Mutating a minibinder against a bacterial SH3 domain

The surface covered by this binder lay on a bacterial SH3 domain protein from Tepidiphilus. It consisted mainly of strands and adjoining loops, mixing hydrophobic and acidic side chains with exposed backbone. All structures and binding outcomes described here were computed, not measured.

Target sequence: MKRRGGGLLGTGPSRAFAWLAAALIFVAPVPTHAEGATYRHVTALTPAYLAPGEPVPVFSLLPGTPVEWIQNRGEWAQIRDAEGGLYWVPAANLDDLRTVIVIVDRAEIRSAPDPAAAIVCEVERNVVLALLGTSDGWAEVAAGPLRGFIPRSAVWGL

Starting 66-residue binder: MSEIEEIKEAVKEKLKELGIEDYTLKEEDGEVVAYPEGLDVIYSTIDVMVNNIIRAVALKKRIIES

Co-folded model of the target and the binder:
Amino acid sequence: MKRRGGGLLGTGPSRAFAWLAAALIFVAPVPTHAEGATYRHVTALTPAYLAPGEPVPVFSLLPGTPVEWIQNRGEWAQIRDAEGGLYWVPAANLDDLRTVIVIVDRAEIRSAPDPAAAIVCEVERNVVLALLGTSDGWAEVAAGPLRGFIPRSAVWGL
Amino acid sequence: MSEIEEIKEAVKEKLKELGIEDYTLKEEDGEVVAYPEGLDVIYSTIDVMVNNIIRAVALKKRIIES
Repeated sequence: MKRRGGGLLGTGPSRAFAWLAAALIFVAPVPTHAEGATYRHVTALTPAYLAPGEPVPVFSLLPGTPVEWIQNRGEWAQIRDAEGGLYWVPAANLDDLRTVIVIVDRAEIRSAPDPAAAIVCEVERNVVLALLGTSDGWAEVAAGPLRGFIPRSAVWGL
Repeated sequence: MSEIEEIKEAVKEKLKELGIEDYTLKEEDGEVVAYPEGLDVIYSTIDVMVNNIIRAVALKKRIIES
């Protein structure tokens, strides 16, 4: 059976990009500067604007949505979403807790970081998962009470 | 019950959990879509579990003409 999650464009004013996932708390030291993306998630329903001070947002992000942080400007943060778009959001709505979003039509979350391990559940495109850790080729994730390992290639936000 | 109807029931439960009680559910291109009333959400998704598969269900803004 094939399932097509992730119709990317809706009709009307639609850019779907969000979700609902459990927020978890972990504090890590700030790393020494290095090349690569810096990821955050939004902590609350968050309007996204094309530029600071615009009167109308282009869409809203649900709590938990992963974003790439680009820069801060005053109370604003510039972010990139999973589709590569650049937007501005209130900086206070970003948090260091990490999430990822599924970018394939369907993936398996497994009990261990091993393609032969038992499948805990499946997830469809656009599902948001809490990021608990990474290992060689795998992301350790949580979906509510469920925990497991998903291939890094199946998600965005690492 | 069909899988679509199971998904609709899971969506109703999730929306209630989120405090969203005024909405319409539709089936579009074989997928369930929710249209909440009175929310600012331009669009987004919610996640529901049916048959051990977690699915992202779209929330779309209703265009209200009156």

The binder's fourth strand paired with a target strand, its Ile54 hydrogen bonding through the backbone to target Glu122 and Glu124 while resting against Cys121, Val123 and Val127. A binder loop carrying Ile42 and Ser44 covered a second patch, formed by target Val58, Phe59 and Leu62. Each candidate was made from the current lead, initially this starting design, and compared with it.

The E3F+I54Y candidate was predicted to be a far worse binder than the current lead. It could not be placed reliably on the target. Binder Glu3, in the helix, had made no stable contact, so a plausible cause was that tyrosine was too bulky for the site Ile54 had occupied.

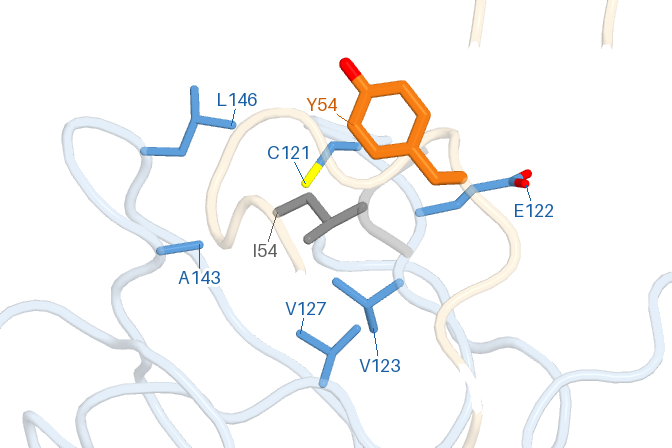
I54Y overlaid on the lead's pose near target Cys121, Val123 and Val127, with the old side chain gray, the new one orange and target residues blue. Each close-up shows one of several predicted models, with close polar atoms joined by dashes; the discussion ignores those that don't recur across predictions.

Predicted affinity following Y43E+T45I turned out much lower, with no dependable binding arrangement. Binder Tyr43, in the loop, had only grazed target Phe59 and Ser60, as third-strand Thr45 had Leu62 and Asn126. Such light contacts did not explain the loss.

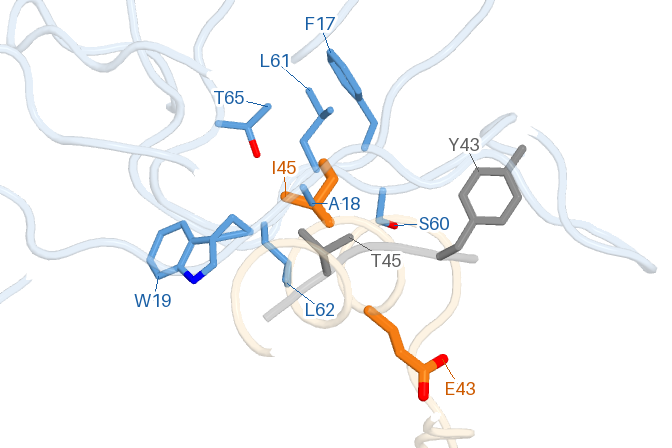
Y43E+T45I overlaid on the lead's pose near target Ser60, Leu61 and Leu62.

N52L+L59M greatly weakened modelled binding and left the binder's position uncertain. Both were loop mutations. Binder Asn52 had hydrogen bonded to the backbone of target Val120, whereas binder Leu59 had merely brushed target Leu62. A leucine side chain cannot form that bond, making N52L the likelier cause.

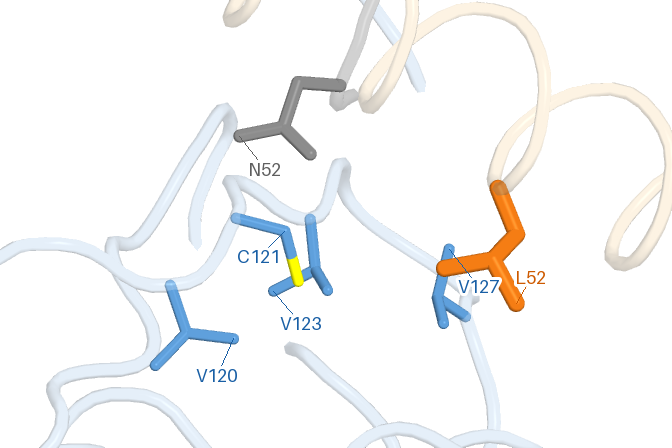
N52L superimposed on the lead's pose beside target Val120 and Cys121.

The L18F+I54N candidate was computed to be a much worse binder, without a well-defined placement. Binder Leu18, in the helix, had lacked a stable contact. Asparagine at position 54 would put a polar amide against target Val123 and Val127, probably a poor substitute for isoleucine.

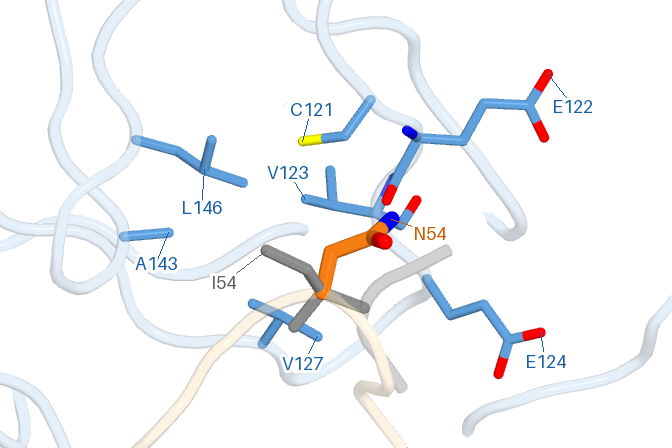
I54N overlaid on the lead's pose among target Cys121, Val123 and Val127.

Expected affinity after K14G+E31R was far lower, and no reliable complex emerged. Neither the binder's helical Lys14 nor its second-strand Glu31 had steadily touched the target. Glycine might have destabilized the helix, but the contacts offered no explanation.

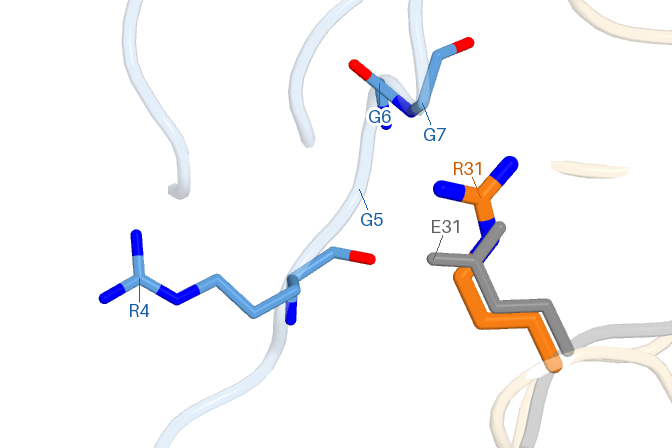
E31R superimposed on the lead's pose near target Arg4 and Gly5.

E3D+E31W sharply weakened predicted binding, again leaving the placement unresolved. It shortened one acidic side chain and made another aromatic, both at positions without lasting target contacts, so the cause remained unclear.

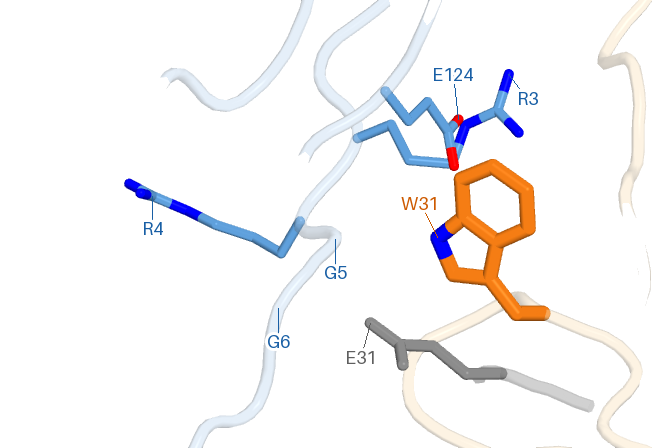
E31W overlaid on the lead's pose near target Arg3, Arg4 and Glu124.

The E31M+S44A candidate was predicted to be a worse binder. Its Met31 made no stable contact, and its Ala44 still lay against target Leu62. However, the binder shifted, separating its Ile42 from target Val58 and breaking the hydrogen bond from its Asp47 to the backbone of target Val128. These indirect losses may have explained the decline.

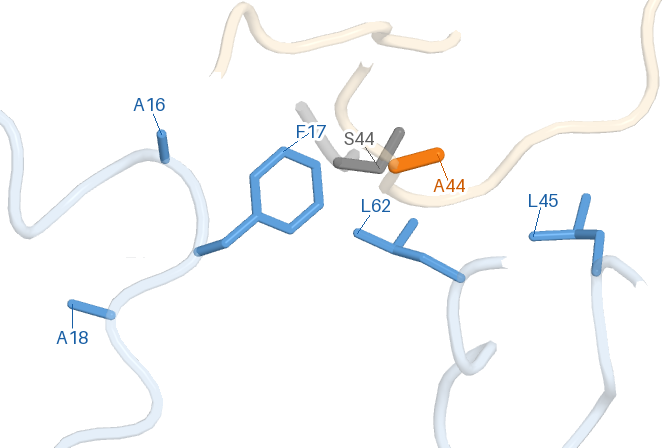
S44A shown with target Leu45 and Leu62.

Computed affinity following L18K+A56Y turned out much lower, with no trustworthy pose. Binder Ala56, on the fourth strand, had sat against target Asn126 and Val127, where tyrosine may have lacked room. The new charge on the helix could also have contributed.

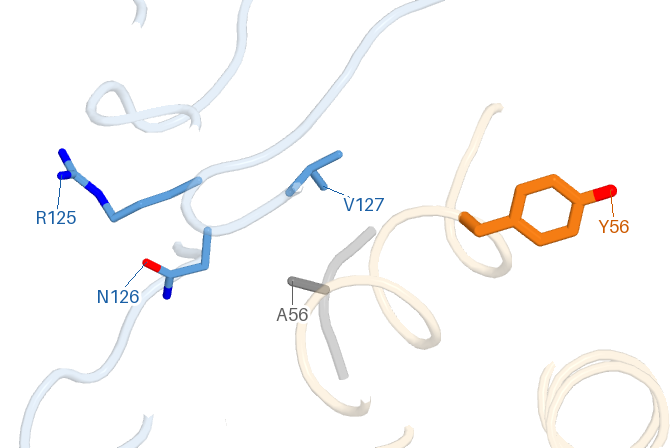
A56Y superimposed on the lead's pose beside target Arg125, Asn126 and Val127.

I42T+I53K improved predicted binding, and this candidate became the current lead. On the fourth strand, Lys53 retained isoleucine's packing against target Glu122 and Glu124 and added a salt bridge to Glu124. Its long, positively tipped side chain seemed well suited to these acids. Binder Thr42 gave up isoleucine's contacts with target Val58 and Phe59.

The binder also shifted. Its Leu18 reached target Pro63, its Asp40 paired backbones with target Ser60, and its Thr45 settled against target Asn126. Meanwhile, its Asn52 released target Cys121 and Glu122, and its Arg55 lost a salt bridge to target Glu124. Neither mutation could be credited alone.

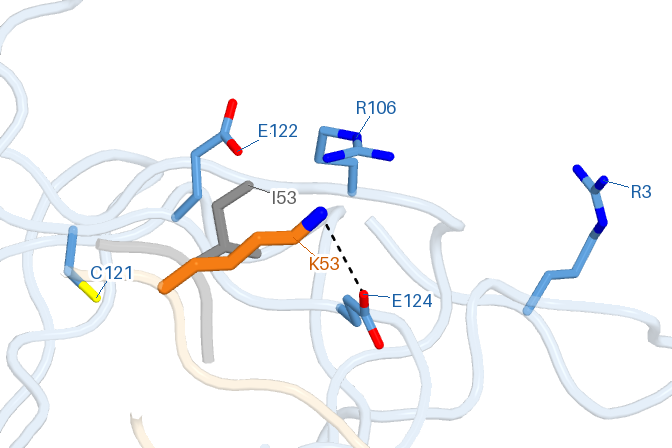
I53K shown with target Arg106, Glu122 and Glu124.

The L39I+R55K candidate was modelled as a far worse binder than the new lead. In the binder loop, Ile39 lost leucine's contact with target Leu45. On the fourth strand, Lys55 kept arginine's packing against target Glu124 and even gained a salt bridge. These changes did not readily account for so large a decline.

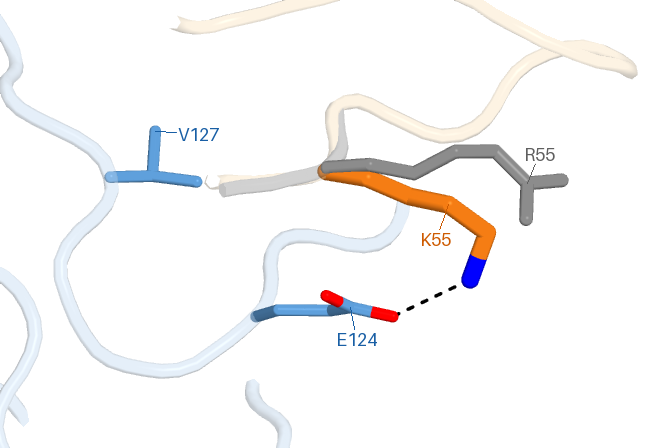
R55K beside target Glu124 and Val127.

Predicted affinity following Y43K+K60R turned out higher, and both mutations were carried into the current lead. Binder Tyr43 had made no steady contact, but Lys43 lay against target Phe59 and formed salt bridges with Asp81 and Glu83. Loop position 60 engaged the target neither before nor after, so Lys43 was the likelier contributor, although it was not tested alone. The same acids might have repelled the earlier Glu43.

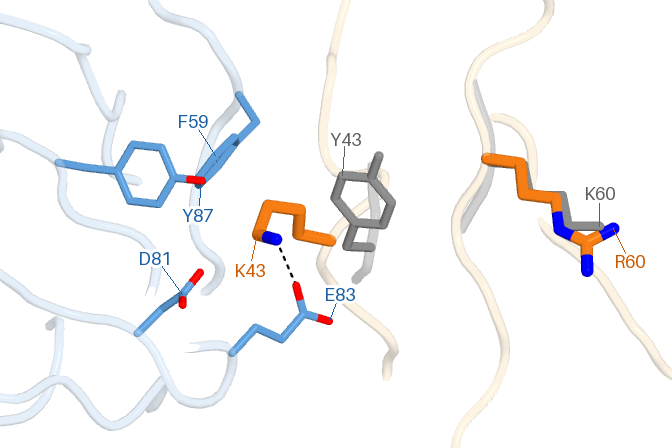
Y43K+K60R shown with target Phe59, Asp81, Glu83 and Tyr87.

L39N+V41F had essentially no effect on computed binding and was not retained. Binder Asn39 lost contact with target Leu45, while Phe41, in the same loop, kept valine's contact with target Ser60 and also reached Leu45 and Leu62. The larger ring may have compensated for the missing leucine.

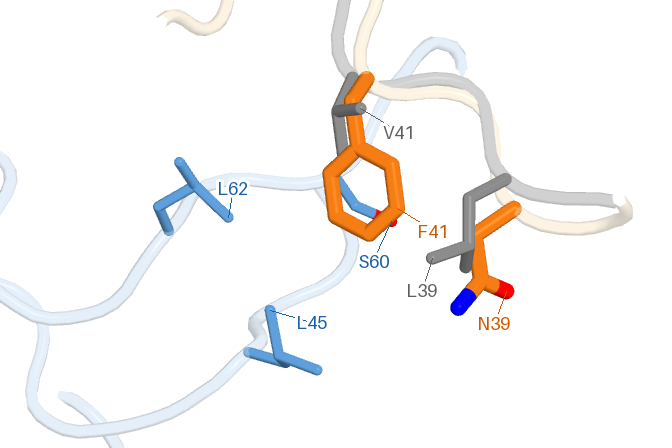
L39N+V41F beside target Leu45, Ser60 and Leu62.

The L39N+N52G candidate was expected to be a much worse binder, and its placement was uncertain. Binder Leu39 was again removed, now without Phe41. Glycine also eliminated the Asn52 side chain that bonded to target Val120, a possible cause shared with N52L.

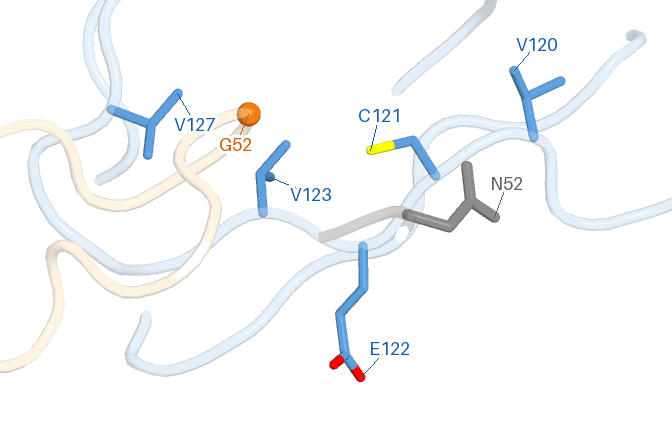
N52G overlaid on the lead's pose near target Val120, Cys121 and Glu122.

Modelled affinity after V41T+K53A was far lower, with no reliable pose. Threonine added polarity where binder Val41 had touched target Ser60, and alanine removed the charge that had paired with target Glu124. The result was consistent with a useful role for Lys53, without isolating it.

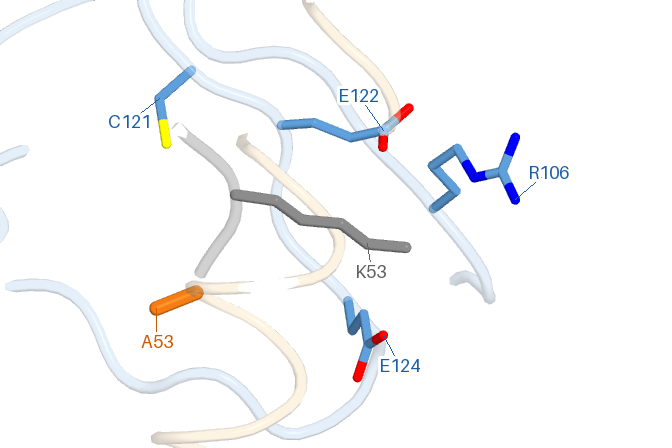
K53A superimposed on the lead's pose near target Arg106, Glu122 and Glu124.

R55K+A56L greatly weakened predicted binding and left the complex poorly defined. Binder Ala56 had touched target Asn126 and hydrogen bonded through its backbone to Glu124. Leucine, like tyrosine, may have been too large there, although R55K had also appeared in an earlier steep decline.

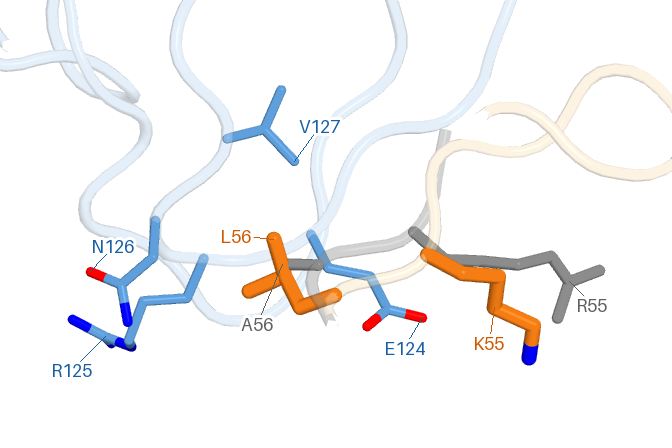
R55K+A56L shown with target Glu124, Arg125, Asn126 and Val127.

The L39H+I54A candidate was computed to be a worse binder. Its His39 still touched target Leu45. Its Ala54 preserved the strand pairing and contacts with target Val123 and Val127, but both it and binder Met49 lost target Cys121. That thinner packing apparently outweighed new contacts from binder Asp40 and Ile46 to target Ser60 and Leu62, respectively.

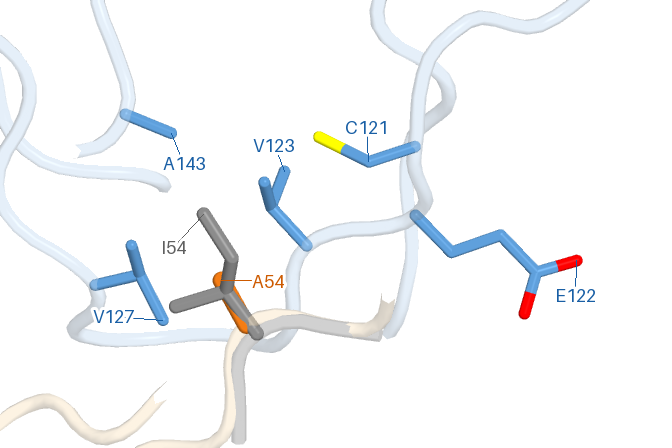
I54A among target Cys121, Val123 and Val127.

Predicted affinity following S44H+M49Q turned out lower. Binder His44 kept serine's contact with target Leu62, added Phe59 and Leu61, and hydrogen bonded to the Ser60 backbone. On the third strand, however, Gln49 lost methionine's contact with target Cys121 and only grazed Leu146. Binder Asn52 regained its backbone bond to target Glu122, while binder Asp40 left target Phe59 and binder Thr45 lost its hydrogen bond to target Asn126. As before, uncovering Cys121 may have cost more than the new contacts supplied.

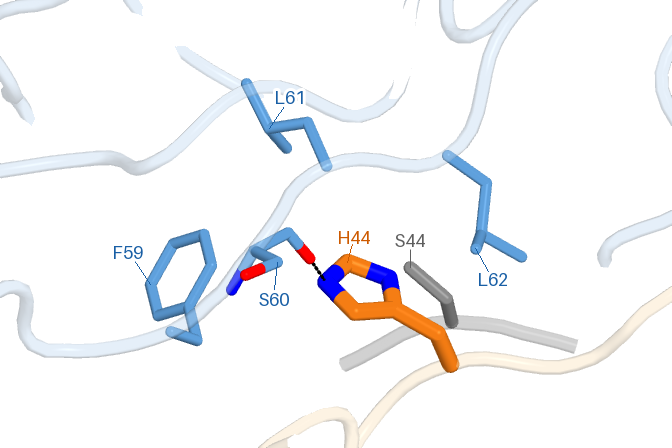
S44H beside target Phe59, Ser60, Leu61 and Leu62.

The best design overall carried I42T+Y43K+I53K+K60R. It was predicted to bind far better than the starting design, with a confidently modelled interface.

Final sequence: MSEIEEIKEAVKEKLKELGIEDYTLKEEDGEVVAYPEGLDVTKSTIDVMVNNKIRAVALRKRIIES

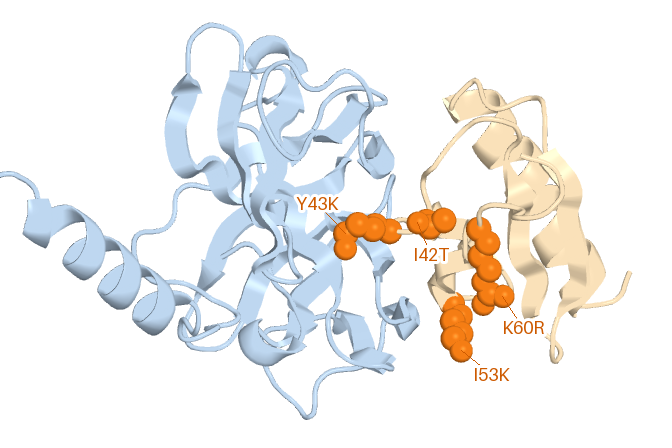
The final complex, with the target pale blue, the binder pale orange and side chains that differ from the start as orange spheres.

The predictions favored a binder strand paired with the backbone of target Glu122 and Glu124, with hydrophobic side chains such as binder Ile54 and Met49 covering target Cys121. Around that core, they favored asparagine at binder position 52 for its hydrogen bond, lysine at 53 for the target's acids, arginine at 55 and a small residue at 56. At the second patch, they favored lysine at binder position 43 facing target Asp81 and Glu83, together with hydrophobic cover for target Leu45.

Because mutations came in pairs, these preferences remained inferences. The predictions argued against aromatic, polar or very small replacements for binder Ile54, bulk at 56, glutamate at 43, glutamine at 49 and removal of Asn52. They also counselled care at positions without steady contacts, since every candidate that replaced binder Glu31 was predicted to bind worse.